Designing a minibinder against an AraC family regulator

An arginine projects from a helix of the target, an AraC family transcriptional regulator from Prevotellaceae, offering a partner both a positive charge and a long stem to lie against. The partner here is an 86-residue minibinder, varied by a script that makes each mutant from the current lead. Nothing was measured at the bench: all structures and outcomes are computed predictions.

Target: MCGEEGTGPARSHDQPCAGGRESASPLPEDRVRLVRERLDGWCAGLGYKDGTVNLLSLSHALHIPKDELSRYFDQCMGANFRMWLSDIRFRAAKRMMLEYPDYSNDVISSECGFSSRSHLYRIFKAREACTPSAWRDRQSARRAGGEETEAGGAA

Starting binder: MTLEELGRKVFEVYETVKDKEEAKRRIFNLMLQYEIEQGVDITELAKEYLYEFAADIVQGDYHYENPEEMARFLKRQLEALKKFLQ

Structure prediction before any mutation:
């Protein structure tokens, strides 16, 4: 669940990892599955909201060796932990803007674990080529058209 | 030193030292000095944690704008270290 849902066909990333760095053997499939499951649970528990999380504290929280986590990100995500975390927080921010259209950018940033509004601003520019406010305004116009009921009541 | 002074010194290294390995080492040592002055028991785990934060500052995706922002970030991280060690 964490990761690739917004950048392309999400289904193509359900498969075992390939195309990582070649200097070490790939993680065994059972280790990849375990790491993915624990990261998914951590995200479901809103772990990314903690603005102080780093690779070491994540390793401790998940009971997964830091080197193994690092290999997972290299081999399965093609990105380091920080880039992965930024993507998770970005997706959470978009979800929160849809659910709570009246939340300010400060509230969105704080609730999603961004270090500042500037951080939130920069990732929106990188991912959507617009500001968070512009993105939100666009979604509000779409809601006036009455179409955005993606989450059918789960939580 | 004060947290404000730490923030200014770390920001100066972040802004001016081009060799990333040297920048990490200097920032690590500044944070280590600060924590020793605060009476923190410096374990090997604490050192590993401080090195990870130094790496995040130098090599992460975030751009610090000024020493005051750096000081706020350091305050949060160093408080989190204390919780992590408990």
């Amino acid at each position: 669940m964490c990761g690739e849902e917004g950048t392309g066909p999400a289904r193509s990333h359900d498969q075992p990892c390939a195309g990582g760095r070649e200097s070490a053997s790939p993680l065994p499939e059972d280790r990849v599955r375990l790491v993915r499951e624990r990261l998914d649970g951590w995200c479901a528990g809103l772990g990314y909201k903690d603005g102080t999380v780093n690779l070491l504290s994540l390793s401790h929280a998940l009971h997964i060796p830091k080197d193994e986590l690092s290999r997972y990100f290299d081999q399965c995500m093609g990105a380091n932990f920080r880039m992965w975390l930024s993507d998770i927080r970005f997706r959470a921010a978009k979800r929160m803007m849809l659910e709570y259209p009246d939340y300010s950018n400060d509230v969105i940033s704080s609730e999603c674990g961004f270090s500042s509004r500037s951080h939130l601003y920069r990732i929106f520019k990188a991912r959507e080529a617009c500001t968070p406010s512009a993105w939100r305004d666009r979604q509000s116009a779409r809601r006036a058209g009455g179409e955005e009921t993606e989450a059918g009541g789960a939580a | 030193m004060t947290l404000e002074e730490l923030g200014r010194k770390v920001f100066e290294v972040y802004e001016t030292v081009k060799d990333k390995e040297e920048a990490k080492r200097r920032i690590f040592n500044l944070m280590l000095q600060y924590e020793i002055e605060q009476g923190v028991d410096i374990t090997e785990l604490a050192k590993e944690y401080l090195y990870e934060f130094a790496a995040d500052i130098v090599q992460g995706d975030y751009h610090y704008e000024n020493p005051e922002e750096m000081a706020r970030f350091l305050k949060r991280q160093l408080e989190a270290l204390k919780k992590f060690l408990q």

At the outset, the binder's third helix faces target L56, K66 and R82. The following loop lies against target S115, S118, H119 and R122, and the fourth helix meets target T52, L56, S57 and H60.

The first mutant carries Q59->E, at a third-helix glutamine with no lasting hold on the target. In predicted binding, it is an improvement over the start and becomes the current lead. The glutamate forms a salt bridge with target R82, suggesting that added charge, with little change in size, is what helps.

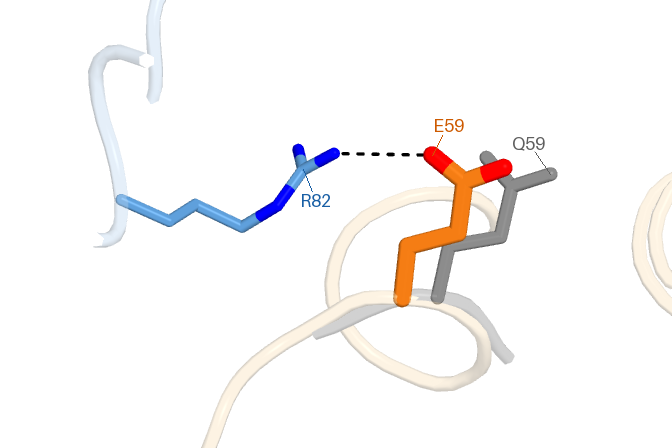
Q59->E near target R82, with the old side chain gray, the new one orange and target residues blue. Only one of the repeated predictions is pictured each time, with dashes for its possible hydrogen bonds; the text follows the consensus of the predictions, so the two can differ.

Next come E48->W and D61->H. Binder E48, in the third helix, touches target L56 and pairs with K66, while D61, in the loop, hydrogen-bonds to target S86 and H119. The prediction is sharply reduced binding, so the lead stands. No reliable pose emerges, though losing two well-paired carboxylates is a plausible cause.

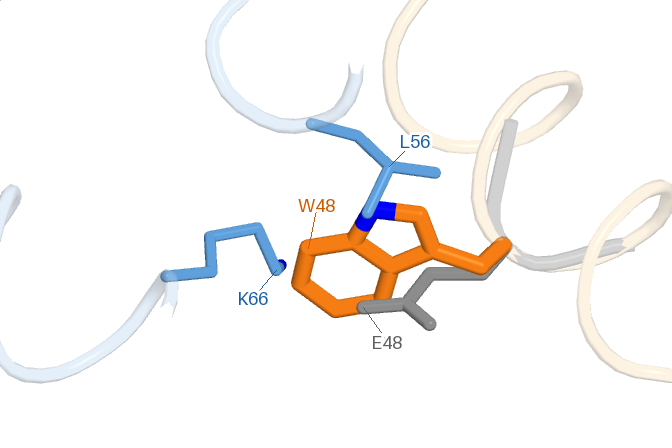
E48->W laid onto the earlier pose, beside target L56 and K66.

Another mutant combines Y49->Q and E59->Y in the third helix with G60->W in the loop. The tyrosine rests on target L56, the glutamate pairs with target R82, and the glycine grazes that arginine. With these swaps applied, binding is expected to fall steeply, and none is kept. The mutant cannot be placed with confidence; lost packing, lost charge or a crowded loop could each be responsible.

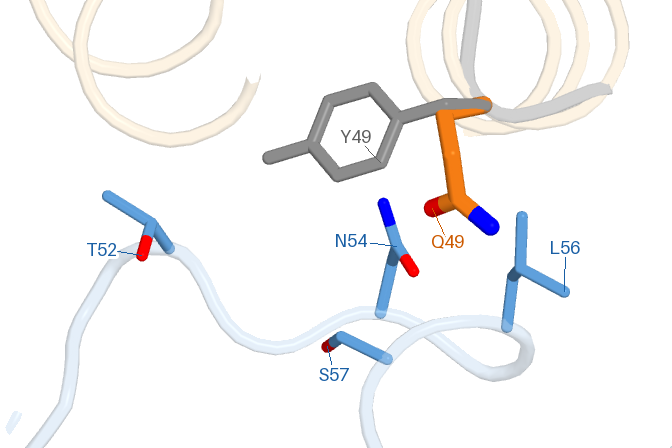
Y49->Q laid onto the earlier pose, near target T52, N54, L56 and S57.

The loop swaps H63->G and Y64->F replace a histidine lying against target R122 and a tyrosine with no regular target partner. It would seem that they leave modelled affinity higher, and both join the lead. The backbones of binder G63 and Y62 now hydrogen-bond to target R122, while F64 makes no lasting contact. Glycine's flexibility may let the loop settle around the arginine, although neither swap is tested alone.

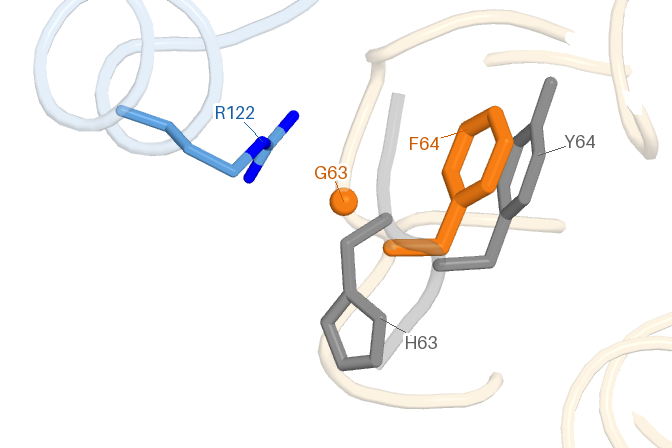
H63->G and Y64->F beside target R122.

In the third helix, E48->D, F53->I and A55->E arrive together. Binder E48 touches target L56 and K66, F53 has no steady partner, and A55 brushes target R82. In this mutant, predicted recognition of the target is better, and all three swaps carry forward. The shorter D48 gives up the salt bridge to target K66, I53 stays off the interface, and E55 takes over from E59 in pairing with target R82. These trades do not clearly explain the gain.

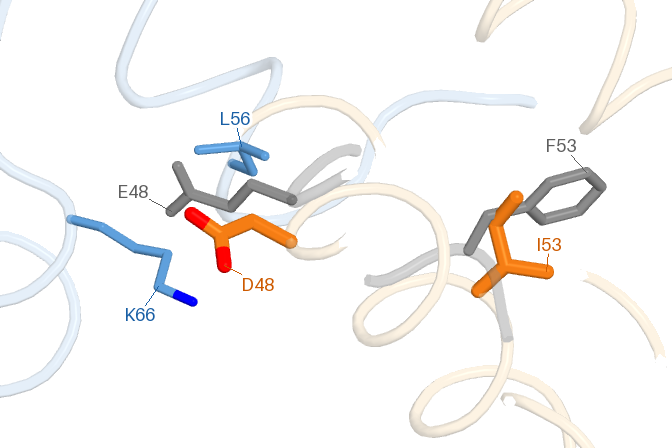
E48->D and F53->I, with target L56 and K66.

The next mutant joins G63->W in the loop to E69->D and F84->R in the fourth helix. Binder G63 and E69 both engage target R122, and F84 covers target L56, S57 and H60. In computed binding, this is a step backward from the current lead. W63 lies against target S118, H119 and R122, but D69 loses the salt bridge, and R84 leaves target L56 and H60 to hydrogen-bond with T52. The new contacts apparently fail to repay those lost.

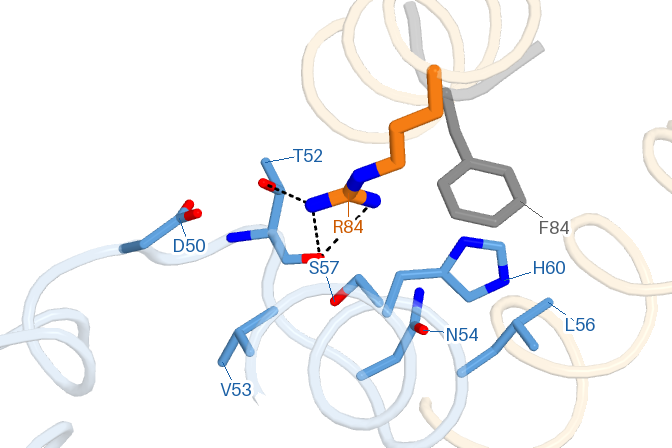
F84->R among target residues including T52, L56, S57 and H60.

The swaps Y49->I, E52->F and D56->N all fall in the third helix. Binder Y49 touches target L56, E52 bridges to target K66 and R82, and D56 also pairs with that arginine. The predicted result is much weaker binding, and the lead is unchanged. I49 still reaches target L56 and F52 meets target N54 and F81, but N56 only skims R82. Losing the salt bridges of both acids is the likeliest cost.

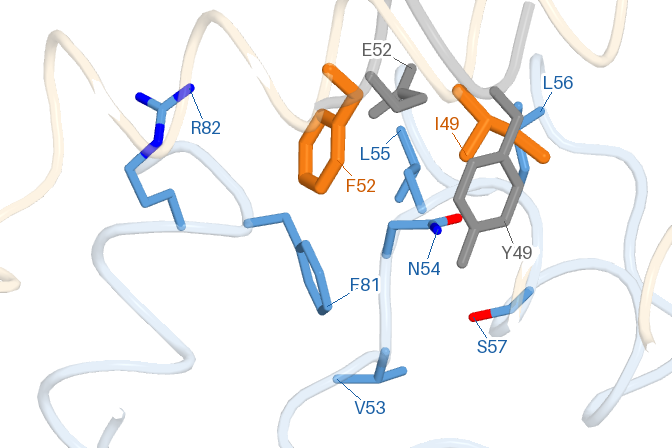
E52->F and Y49->I near target N54, L56, F81 and R82.

On its own, E55->A removes a third-helix salt bridge to target R82. With it applied, binding is predicted to be maintained, and the lead keeps E55. Alanine hardly reaches the arginine, but binder E59 resumes its bridge, so the two glutamates seem able to cover for each other.

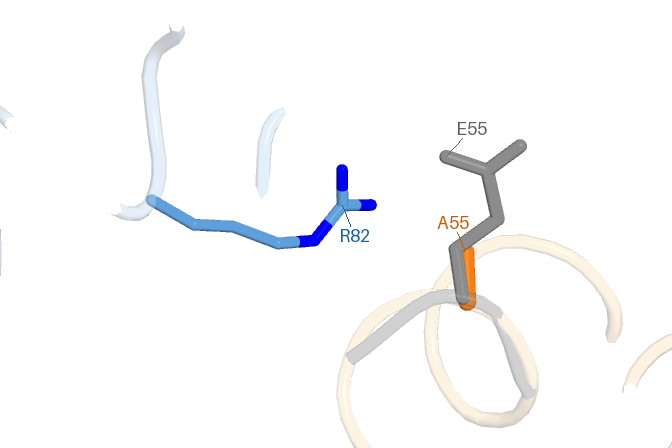
E55->A beside target R82.

The swap D56->E lengthens another third-helix acid paired with target R82. It appears to leave computed affinity about where it was, and is not adopted. E56 keeps the salt bridge, although binder E52 loses its own to that arginine. Charge probably matters more here than exact length.

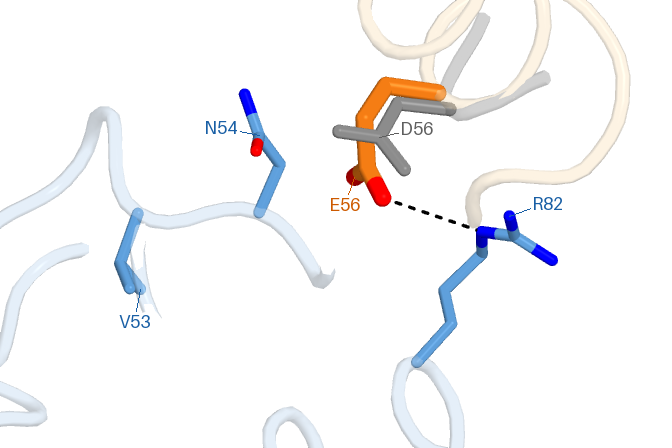
D56->E with target V53, N54 and R82.

The swap D48->H replaces a third-helix aspartate that only grazes target L56. In this mutant, modelled recognition is intact but no better, so D48 stays. Histidine touches the leucine just as lightly, which suggests that this position contributes little in the current lead.

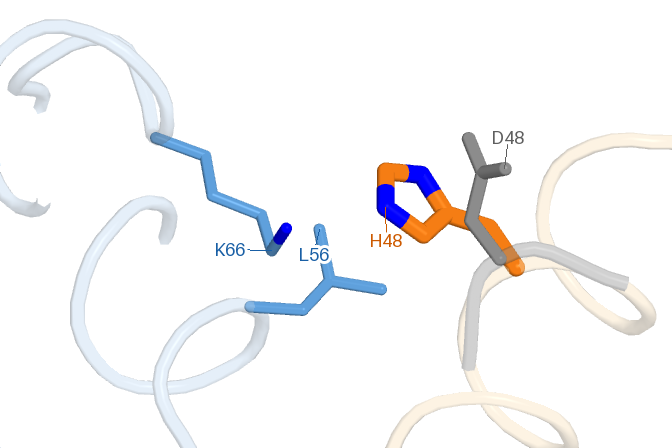
D48->H near target L56 and K66.

Another mutant pairs D48->M, at that same position, with F84->S, at the fourth-helix ring covering target L56, S57 and H60. In predicted binding, it is a long step backward and is set aside. Methionine settles against target L56, but serine makes no lasting contact. Since position 48 has tolerated other changes, the missing aromatic ring is the more likely cause.

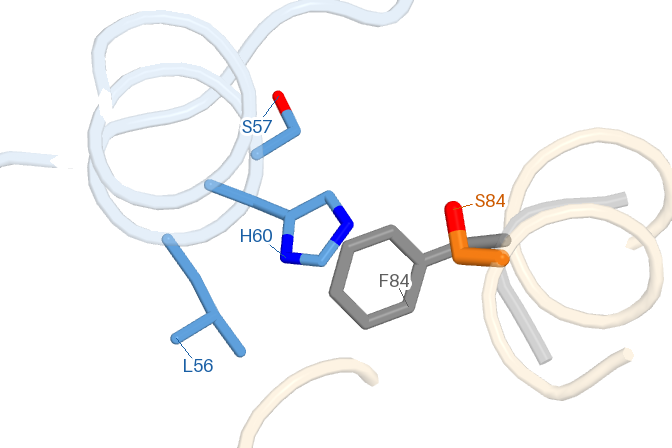
F84->S opposite target L56, S57 and H60.

In the loop, F64->W enlarges a ring that just brushes target R122. The prediction is essentially no change in binding, and the lead retains F64. Tryptophan also only brushes the arginine, so its extra surface presumably goes unused.

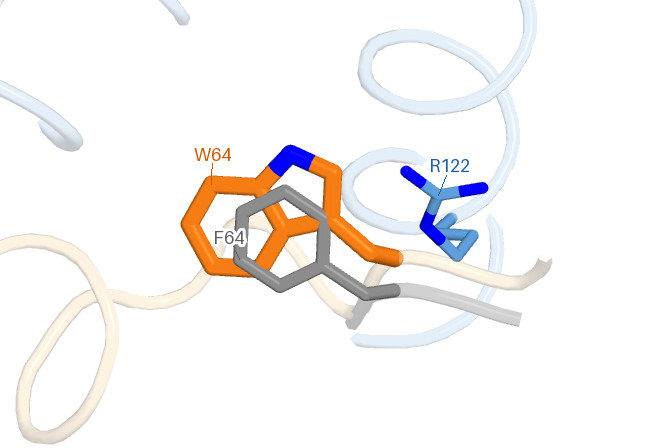
F64->W beside target R122.

The swaps D56->F and D61->G replace a third-helix partner of target R82 and a loop residue that hydrogen-bonds to target S86 and H119 and touches I123. With both applied, expected binding is greatly reduced, and neither is kept. F56 lies along the arginine but cannot balance its charge, and G61 lets go of the target. Two separate polar anchors are lost, which may account for the size of the drop.

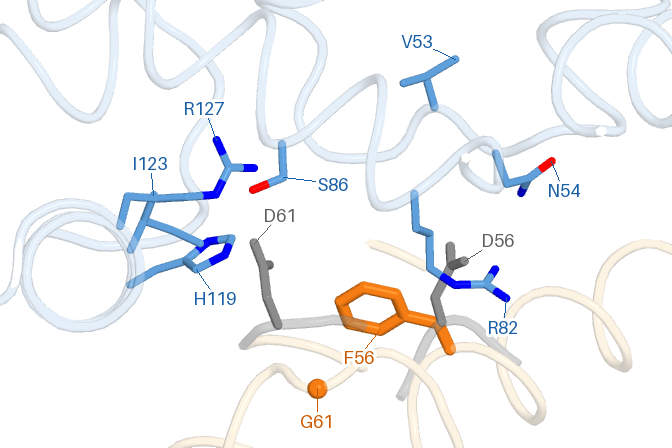
D61->G and D56->F, with target residues including R82, S86, H119 and I123.

Next, D48->E and E55->Y in the third helix accompany G63->D in the loop. The old residues, respectively, graze target L56, pair with R82 and make a backbone hydrogen bond to R122. It would seem that the swaps leave predicted affinity lower, so the lead holds. E48 regains target K66, but Y55 finds no steady partner, D63 rests on target S118 and R122 without the backbone bond, and the binder shifts position. Because losing E55 alone is tolerated, the altered loop or the tyrosine's bulk may be to blame.

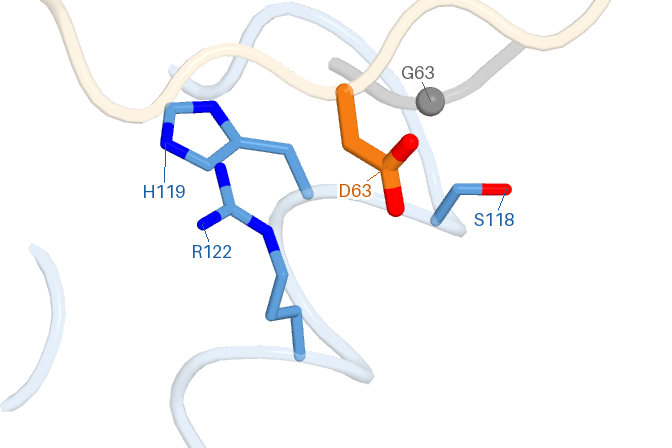
G63->D near target S118, H119 and R122.

The mutant with E4->R, D61->G and Y62->L changes a first-helix residue outside the interface and two in the loop. Binder D61 engages target S86, H119 and I123, while Y62 lies on target S115 and H119 and bonds to R122 through its backbone. Here computed recognition is poorer, and the swaps are dropped. L62 preserves the packing, but G61 makes only glancing contact and R4 no steady one. Binder positions 62 and 63 both lose their backbone bonds to target R122, suggesting a loop less securely seated.

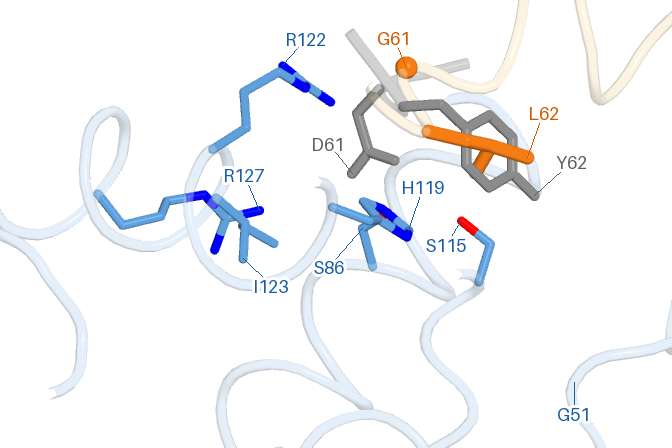
Y62->L and D61->G among target S86, S115, H119, R122 and I123.

The best design overall is therefore the fifth mutant, carrying E48->D, F53->I, A55->E, Q59->E, H63->G and Y64->F. It is predicted to bind far better than the start, with a confidently modelled interface.

Final binder: MTLEELGRKVFEVYETVKDKEEAKRRIFNLMLQYEIEQGVDITELAKDYLYEIAEDIVEGDYGFENPEEMARFLKRQLEALKKFLQ

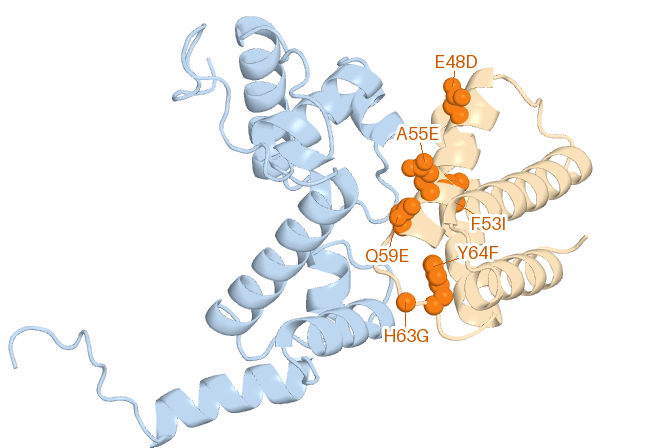
The final complex, with the target pale blue, the binder pale orange and side chains that differ from the start as orange spheres.

The predictions favor a binder that surrounds target R82 with acids: E52, which also reaches target K66, aspartate or glutamate at 56, and a glutamate at 55 or 59. In the loop, they favor aspartate at 61 for target S86 and H119, with Y62 against target S115 and H119. Glycine is preferred at 63, where the backbone meets target R122 alongside binder E65 and E69. Around target L56 they favor hydrophobic cover, supplied by binder F84, L45 and Y49.

Binder positions 48 and 64 allow some variety. The changes to avoid, judging from mutants with several swaps, are trading the acids at 52, 56 or 61 for uncharged residues, putting a larger residue at 63, and replacing the ring at 84 with a small or charged side chain.